Side-chain substitutions in a minibinder against a DUF6950 domain-containing protein

The starting design is a 63-residue minibinder with five strands, two of which pair through backbone hydrogen bonds with its target, a DUF6950 domain-containing protein from Methylocystaceae. Nothing here was measured: all structures and effects on binding are computed predictions.

Target sequence: MPMPITEERLDEYLDEVSEDVRFWQDSHCLLFLARWVAVVRPDFALEPLLGRVSGPVSAYRFLQREGGVDAYVSSEAARAGLALTTAAAARLGAIGLVRVPRAKGGDLTFGCIRTASRWSIRTREGLVELDASRIRVQPHLVWDV

Starting binder sequence: PEAQEVTVYLRLPGDRRPLPATVPPGSTEEVTLELGDRRWTFVFEQTPDGSVDVSLSVEERRR

The two are predicted to dock like this:
């Protein structure tokens, strides 16, 4: 039974995580997405994930065993009953993964959450938000929550 | 189409910052941002129809 998603509740969540120094130092971008799902869906069990991804080294090893972040997040989203959608069709509060090119080649995958008009992308230092209608490279995996 | 204004928004601990840019017709504007040991580059390009696309990339500046 999901709780209603409002701009106010999402904004409060984004501000809360942006201010939490421990979240940036000790947690992974998986927790950025998972904590938001837990806010919306009280029956989503967050505790098992907390024990596996406390710190970047443990999260990296865990994701390697799971076949990468795309596969792991897809599996967890399906288990939580989240509806797969697209970046263009995403509703307020949708979660996603976006690949950002590295200057020297390859890419890094980041977690993001859809606000009313932007994608809020989690980095190690804070949140970077861009107008969703203007981003040339859209999130490649998106779920409504 | 006229010059277009675009903004990158930041939520950092204790700090919320807009990073505005103005993109003239037919132009590309670049904004760089240092976050920790990473440099983020935002490239704004006004397309022929007057819309502005944003490309982003990241570079790690370790040591």
């Amino acid at each position: 039974m999901p709780m209603p998603i409002t701009e106010e509740r999402l904004d409060e969540y984004l501000d809360e995580v942006s201010e939490d120094v421990r979240f940036w130092q000790d947690s992974h971008c998986l927790l950025f997405l998972a904590r938001w799902v837990a806010v919306v869906r009280p029956d989503f069990a967050l505790e098992p994930l907390l024990g596996r991804v406390s710190g970047p080294v443990s999260a990296y090893r865990f994701l390697q065993r799971e076949g990468g972040v795309d596969a792991y997040v897809s599996s967890e989203a399906a288990r939580a009953g989240l509806a797969l959608t697209t970046a263009a069709a995403a509703r307020l509060g949708a979660i996603g993964l976006v690949r950002v090119p590295r200057a020297k080649g390859g890419d890094l995958t980041f977690g993001c959450i859809r606000t009313a008009s932007r994608w809020s992308i989690r980095t190690r230092e804070g949140l970077v938000e861009l107008d969703a209608s203007r981003i040339r490279v859209q999130p490649h995996l998106v779920w409504d929550v | 189409p006229e010059a277009q204004e675009v903004t990158v928004y930041l939520r950092l601990p204790g700090d919320r910052r807009p990073l505005p840019a103005t993109v003239p017709p037919g132009s590309t504007e670049e904004v760089t941002l240092e976050l920790g040991d990473r440099r983020w580059t935002f490239v704004f390009e006004q397309t022929p129809d007057g819309s502005v696309d944003v490309s982003l990339s990241v570079e790690e500046r370790r040591r």

The binder's first strand runs along target Leu127 and Glu129, and its fifth along target Pro101, Ala103, Arg134 and Arg136. Binder Trp40, Phe42 and Leu56 cover target Val100, Phe110, Val128 and Leu130, while binder Arg11 and Arg16 reach target Asp11 and Asp15. Each mutant carries substitutions in the binder and is compared with its parent, the best design so far.

With Arg11 to Ile, Gly14 to Thr and Arg38 to Tyr, predicted binding goes down. Ile11 keeps the strand pairing but gives up salt bridges to target Asp11, Asp15 and Glu129, and Thr14 loses a backbone hydrogen bond to target Glu19. These losses probably outweigh the new contact of Tyr38 with target Leu108.

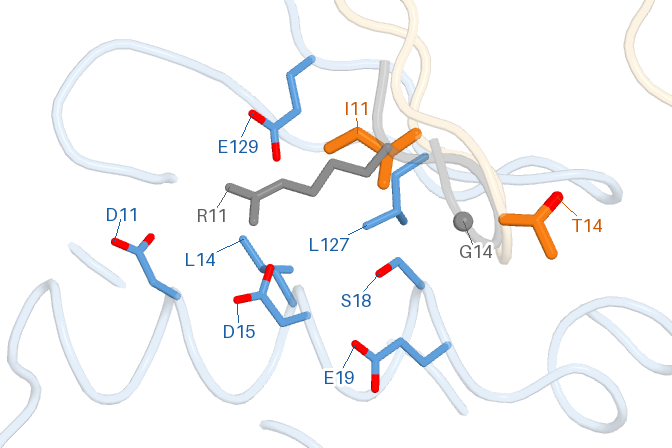
Arg11 to Ile and Gly14 to Thr near target Asp11, Asp15, Glu19 and Glu129, with old side chains gray, new ones orange and target residues blue. Throughout, dashed lines are the polar contacts of just the one model drawn; some don't hold up in repeat predictions, and the text doesn't count them.

For Asp37 to Pro, Asp53 to Thr and Val54 to Gln, the prediction is little difference, and the parent stays. Pro37 rests against target Arg124 in place of a salt bridge, Thr53 hydrogen-bonds to target Arg136 as binder Ser55 ceases to, and Gln54 reaches target Leu130 and Ile135. The gains and losses may cancel.

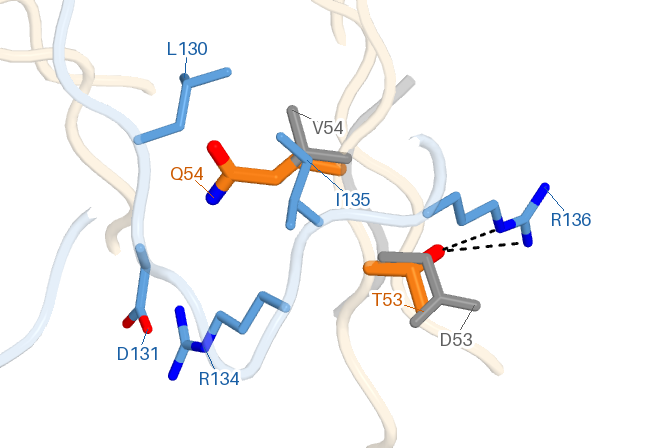
Val54 to Gln and Asp53 to Thr near target Leu130, Arg134, Ile135 and Arg136.

Modelled binding, given Leu35 to Tyr, Arg38 to Val and Val58 to Asn, drops sharply. The mutant cannot be placed reliably on the target, so its contacts are unknown. Val58 lies against target Val100 and Arg102 in the parent, a site that may suit polar asparagine poorly.

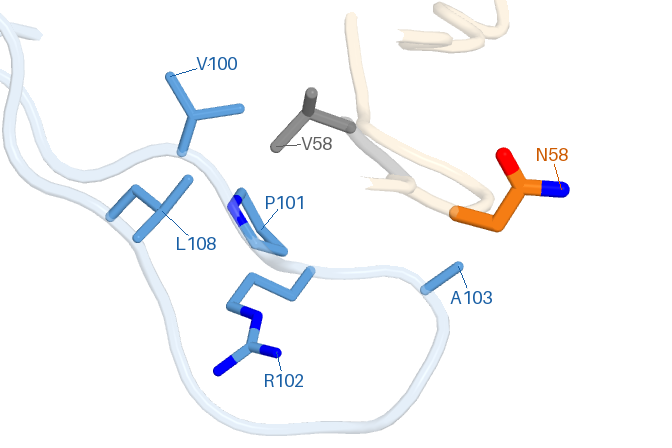
Val58 to Asn, laid onto the parent's pose, near target Val100, Pro101, Arg102 and Ala103.

The binder is altered by Tyr9 to Trp, Arg38 to Leu and Asp53 to Thr. Its predicted grip is greatly tightened, and this mutant becomes the parent. Arg38 sits near the like charge of target Arg124, whereas Leu38 settles against target Leu108 and Phe110, plausibly exchanging repulsion for hydrophobic packing. Trp9 keeps the contact with target Arg118 and adds packing against target Glu129, while Thr53 only grazes the target. The share of each substitution is unresolved.

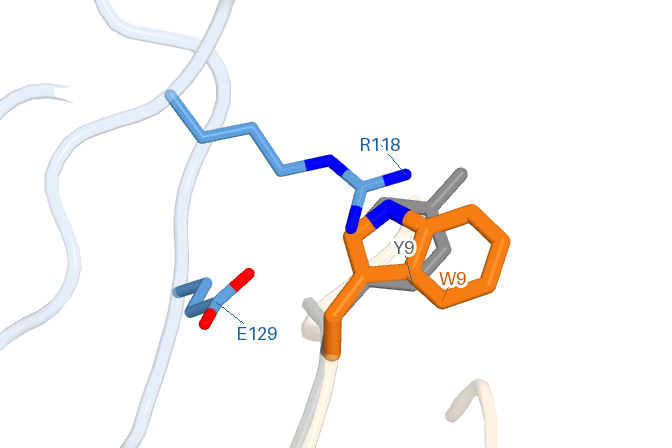
Tyr9 to Trp beside target Arg118 and Glu129.

In modelled binding, the mutant with Val6 to Ile, Arg16 to Lys and Glu60 to Gly is impaired. Lys16 bridges to target Asp15 alone, where arginine also reaches Asp11. Gly60 loses a salt bridge to target Arg102, and Ile6 hardly meets target Arg134. The lost charge pairs are a likely cause.

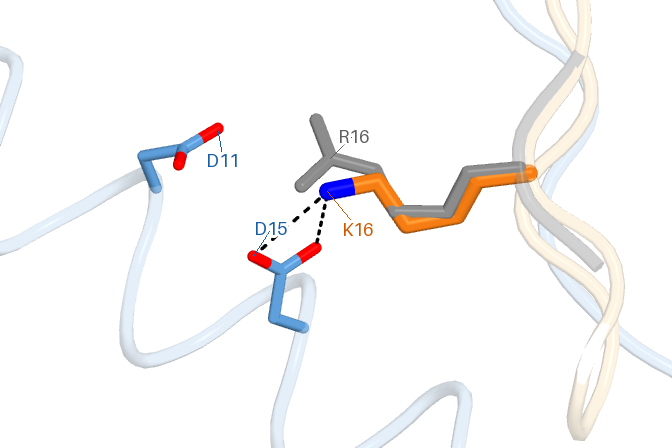
Arg16 to Lys beside target Asp11 and Asp15.

Combining Thr7 to Pro, Trp9 to Tyr and Thr41 to Arg is predicted to disfavor binding strongly. Tyr9 keeps the same partners as tryptophan and Arg41 makes no lasting target contact, so direct contacts explain little. Proline, lacking a backbone NH, may distort the first strand. Elsewhere, binder Val52 loses its hydrogen bond to target Arg134, and binder Leu56 leaves target Val100.

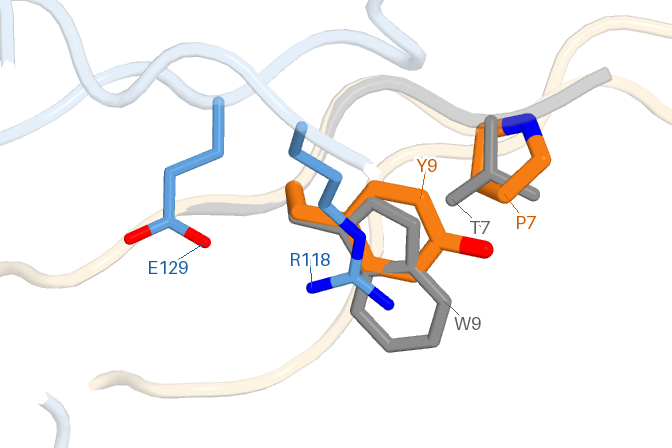
Trp9 to Tyr and Thr7 to Pro, with target Arg118 and Glu129.

With Leu10 to Val, Pro13 to Gly and Glu60 to Asn, predicted binding stays about level, and the parent is kept. Val10 no longer reaches target Val128, Gly13 leaves target Val21, and Asn60 loses the bridge to target Arg102. New backbone hydrogen bonds from binder Gly13 and Gly14 to target Ser18 may compensate.

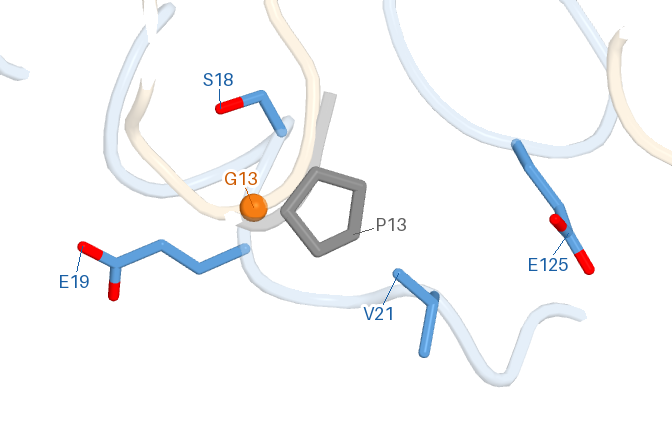
Pro13 to Gly near target Ser18, Glu19 and Val21.

For Leu12 to Gln, Val54 to Glu and Ser57 to Thr, the prediction is much weaker binding. Glu54 keeps its backbone pairing but brings a charge against hydrophobic target Leu130 and Ile135, which is probably costly. Gln12 trades packing on target Gly126 for a hydrogen bond to the Glu125 backbone, and Thr57 meets target Pro101, but binder Val6, Trp9 and Leu10 all lose packing.

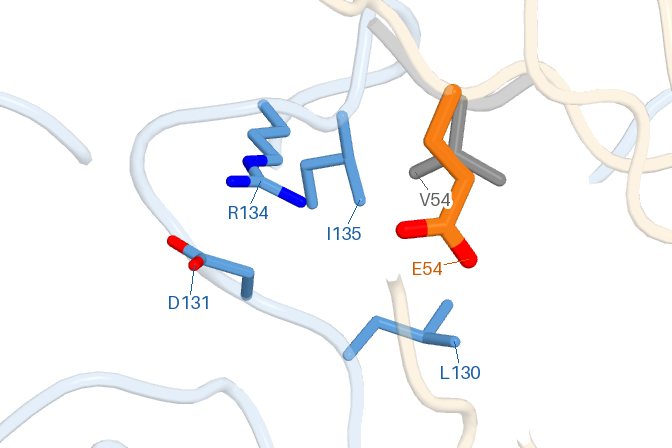
Val54 to Glu beside target Leu130, Asp131, Arg134 and Ile135.

Computed binding, given Leu12 to Pro, Arg16 to Ala and Leu56 to Ile, falls steeply. Ala16 cannot bridge to target Asp11 and Asp15, and Pro12 leaves target Gly126 and may disturb the first strand. Ile56 retains target Val100 and Leu130 as partners, although binder Trp40 loses touch with that valine.

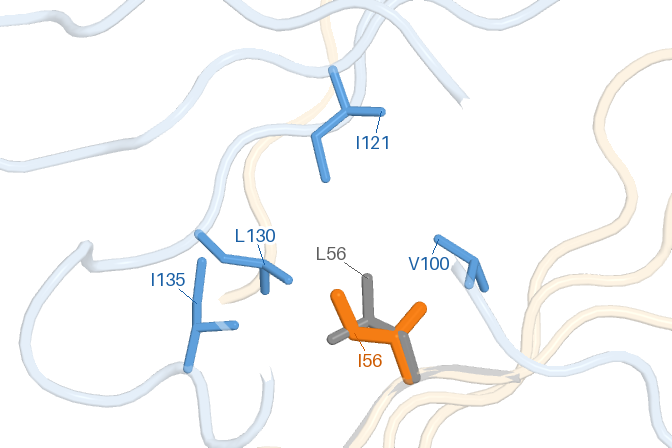
Leu56 to Ile among target Val100, Ile121, Leu130 and Ile135.

The binder is altered by Thr7 to Ala, Asp37 to Pro and Thr47 to Arg. Its predicted grip is tightened, and this mutant becomes the parent. Pro37 lies against target Arg124, which the aspartate only brushes, while Ala7 remains marginal and Arg47 has no steady partner. Binder Trp9, Thr53 and Val54 gain packing on target Asp131, Arg136 and Leu130, respectively, so the benefit may be partly indirect. Pro37 also appears in an earlier neutral mutant and cannot take sole credit.

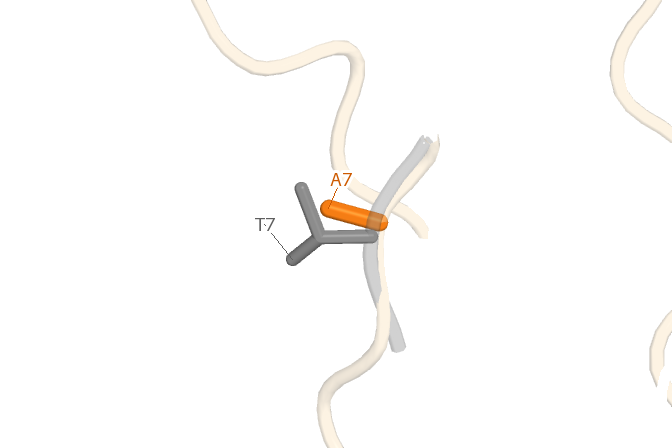
Thr7 to Ala, with no target residue close enough to be drawn.

In predicted binding, the mutant with Leu35 to Val, Phe42 to Val and Ser51 to Arg is impaired. Phe42 covers target Val128 and Leu130, whereas Val42 scarcely reaches the latter, probably leaving the hydrophobic surface underfilled. Val35 still meets target Thr123 and Glu125, and Arg51 makes no lasting contact.

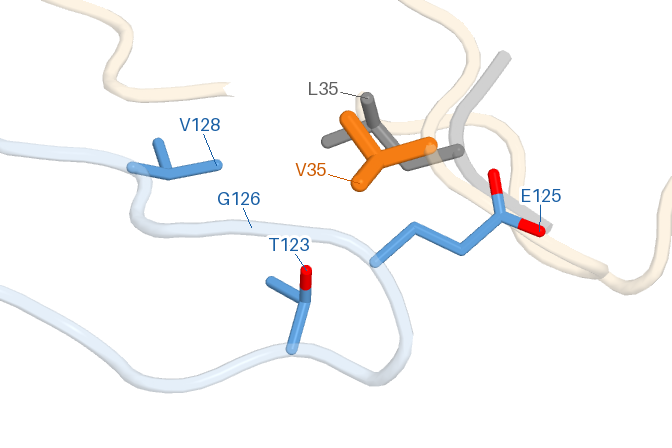
Leu35 to Val beside target Thr123, Glu125, Gly126 and Val128.

Together, Leu12 to Gln, Asp15 to Glu and Leu35 to Val are expected to disfavor binding. Gln12 exchanges target Gly126 for Trp24 and a hydrogen bond to the Glu125 backbone, while binder Glu15 only skims target Glu19. Val35 loses target Thr123, and binder Trp9 loses packing on target Glu129 and Asp131. Reduced packing may outweigh the new bond.

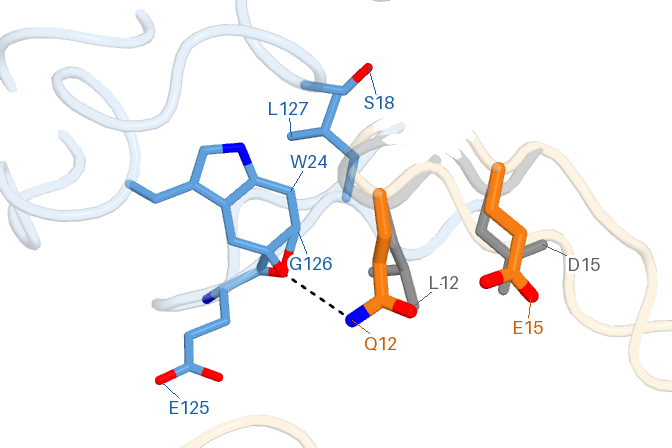
Leu12 to Gln and Asp15 to Glu near target Ser18, Trp24, Glu125 and Gly126.

With Ala7 to Trp, Val52 to Glu and Glu59 to Phe, predicted binding goes down sharply. The new contacts look favorable and do not explain this: Trp7 pairs with the backbone of target Asp131, Glu52 bridges to target Arg134, and Phe59 reaches target Lys104. Trp7 also lies against target Arg134 as binder Val6 leaves it, which may signal a costly rearrangement.

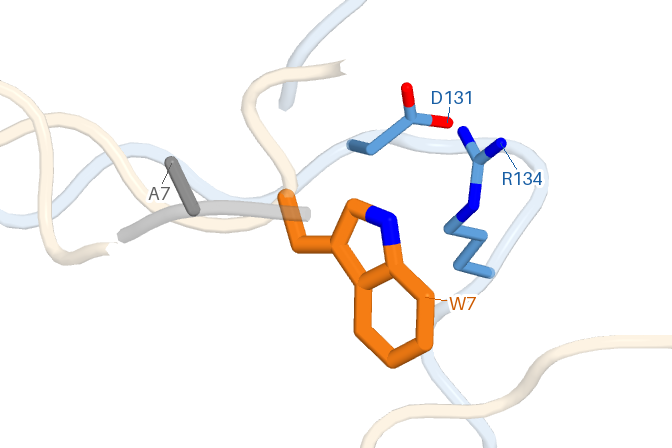
Ala7 to Trp beside target Asp131 and Arg134.

For Arg11 to Thr, Ser55 to Gln and Ser57 to Glu, the prediction is weaker binding. Like isoleucine, Thr11 keeps the pairing with target Leu127 but forfeits the bridges to target Asp11, Asp15 and Glu129. Packing of Gln55 on target Arg136 and Glu57 on target Ala103 apparently cannot make up the loss.

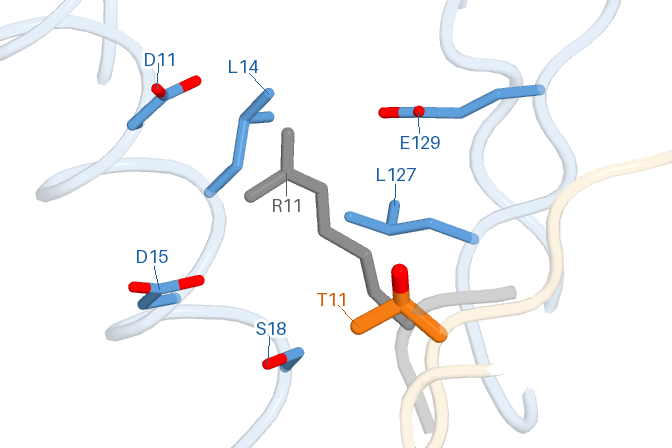
Arg11 to Thr near target Asp11, Asp15, Leu127 and Glu129.

Modelled binding, given Glu5 to Ser, Gly14 to Ala and Glu45 to Ala, drops. Ala14, like threonine, loses the backbone hydrogen bond to target Glu19, suggesting that the loop needs a conformation easiest for glycine. Ala45 removes a salt bridge to target Arg136, which may matter as much. Position 5 stays peripheral.

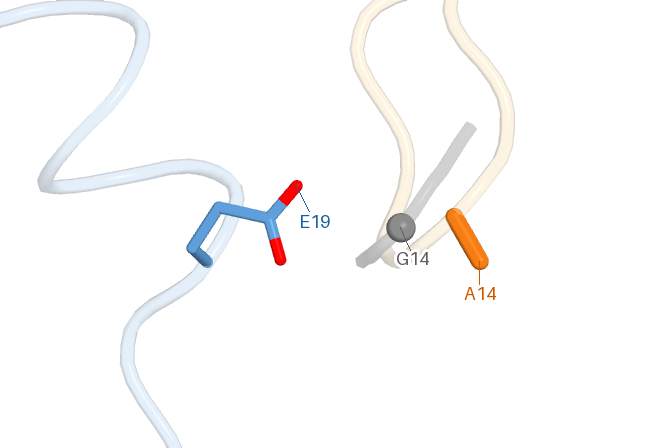
Gly14 to Ala beside target Glu19.

The binder is altered by Arg16 to Leu, Phe42 to Ser and Glu59 to Ala. Its predicted grip is loosened. Leu16 loses the bridges to target Asp11 and Asp15, Ser42 gives up packing on target Val128 and Leu130, and Ala59 hardly reaches target Ala103. Both charge pairing and hydrophobic burial probably suffer.

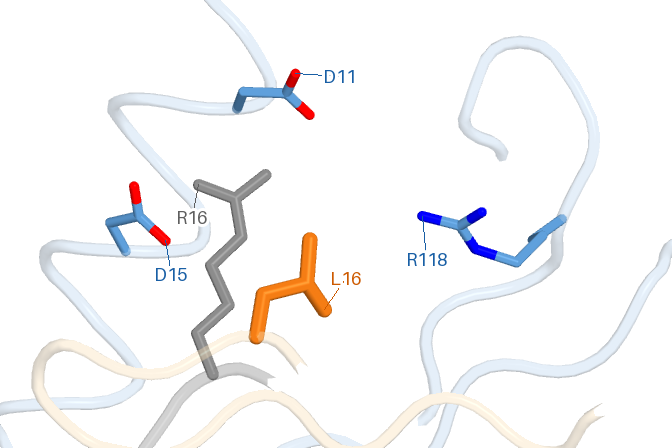
Arg16 to Leu near target Asp11, Asp15 and Arg118.

In computed binding, the mutant with Val6 to Trp, Gly36 to Tyr and Val58 to Trp is severely impaired. Trp58 extends to target Leu108 and Phe110, Trp6 stays on target Arg134, and Tyr36 swaps a backbone hydrogen bond to target Glu125 for packing. Binder Trp9, Arg11 and Leu12 all shift their contacts, so the added bulk may strain the fit, though no clear cause emerges.

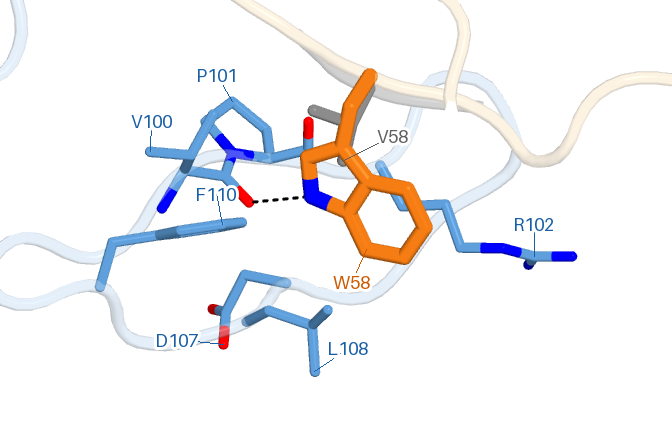
Val58 to Trp among target Val100, Pro101, Arg102, Leu108 and Phe110.

Combining Leu35 to Val, Glu45 to Gln and Glu60 to Ile is predicted to disfavor binding. Val35 loses target Thr123, and Gln45 and Ile60 lose salt bridges to target Arg136 and Arg102, respectively. Since an earlier mutant loses Glu60 with little net effect, positions 35 and 45 may matter more.

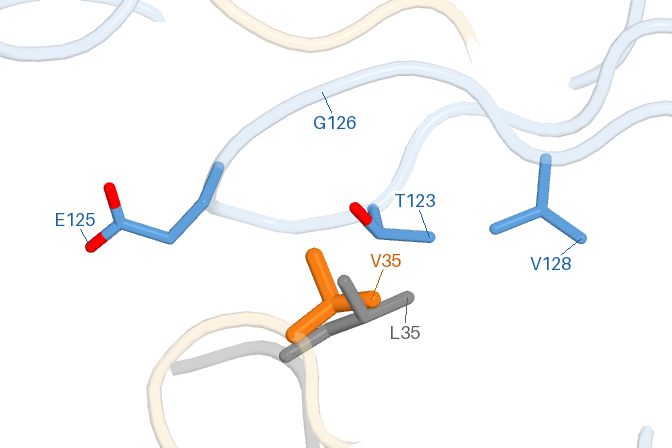
Leu35 to Val with target Thr123, Glu125, Gly126 and Val128.

The best design overall carries Thr7 to Ala, Tyr9 to Trp, Asp37 to Pro, Arg38 to Leu, Thr47 to Arg and Asp53 to Thr. It is predicted to bind far better than the starting design, with a confidently modelled interface.

Final binder sequence: PEAQEVAVWLRLPGDRRPLPATVPPGSTEEVTLELGPLRWTFVFEQRPDGSVTVSLSVEERRR

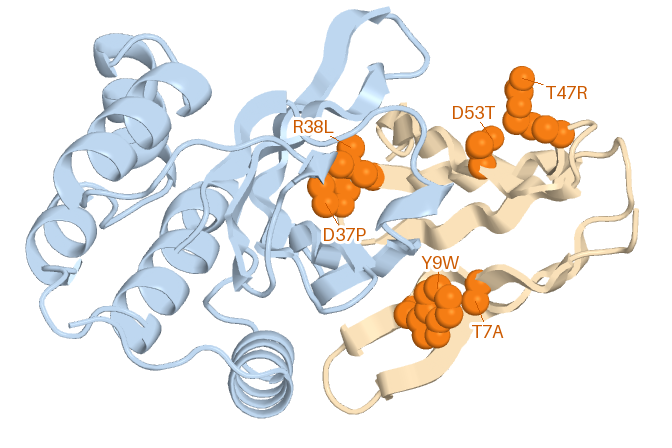
The whole final complex, with the target pale blue, the binder pale orange and side chains that differ from the start as orange spheres.

Because every mutant combines substitutions, preferences at single positions are inferences. The predictions favor a binder that pairs its backbone with the target at positions 9, 11, 54 and 58 and covers target Val100, Leu108, Phe110, Val128 and Leu130 with hydrophobic side chains: Leu38, Trp40, Phe42, Val54, Leu56 and Val58. Around these they favor Trp9, Leu12 and Leu35 for packing and Gly14 in the loop. They also favor complementary charges, with binder Arg11 and Arg16 facing target Asp11 and Asp15, and binder Glu45 facing target Arg136.

The predictions weigh against replacing those arginines, shrinking Phe42, putting a charge at binder position 38 or 54, and placing proline in the first strand. Large aromatic side chains at binder positions 7, 36 and 58 also look best avoided, even where they add contacts.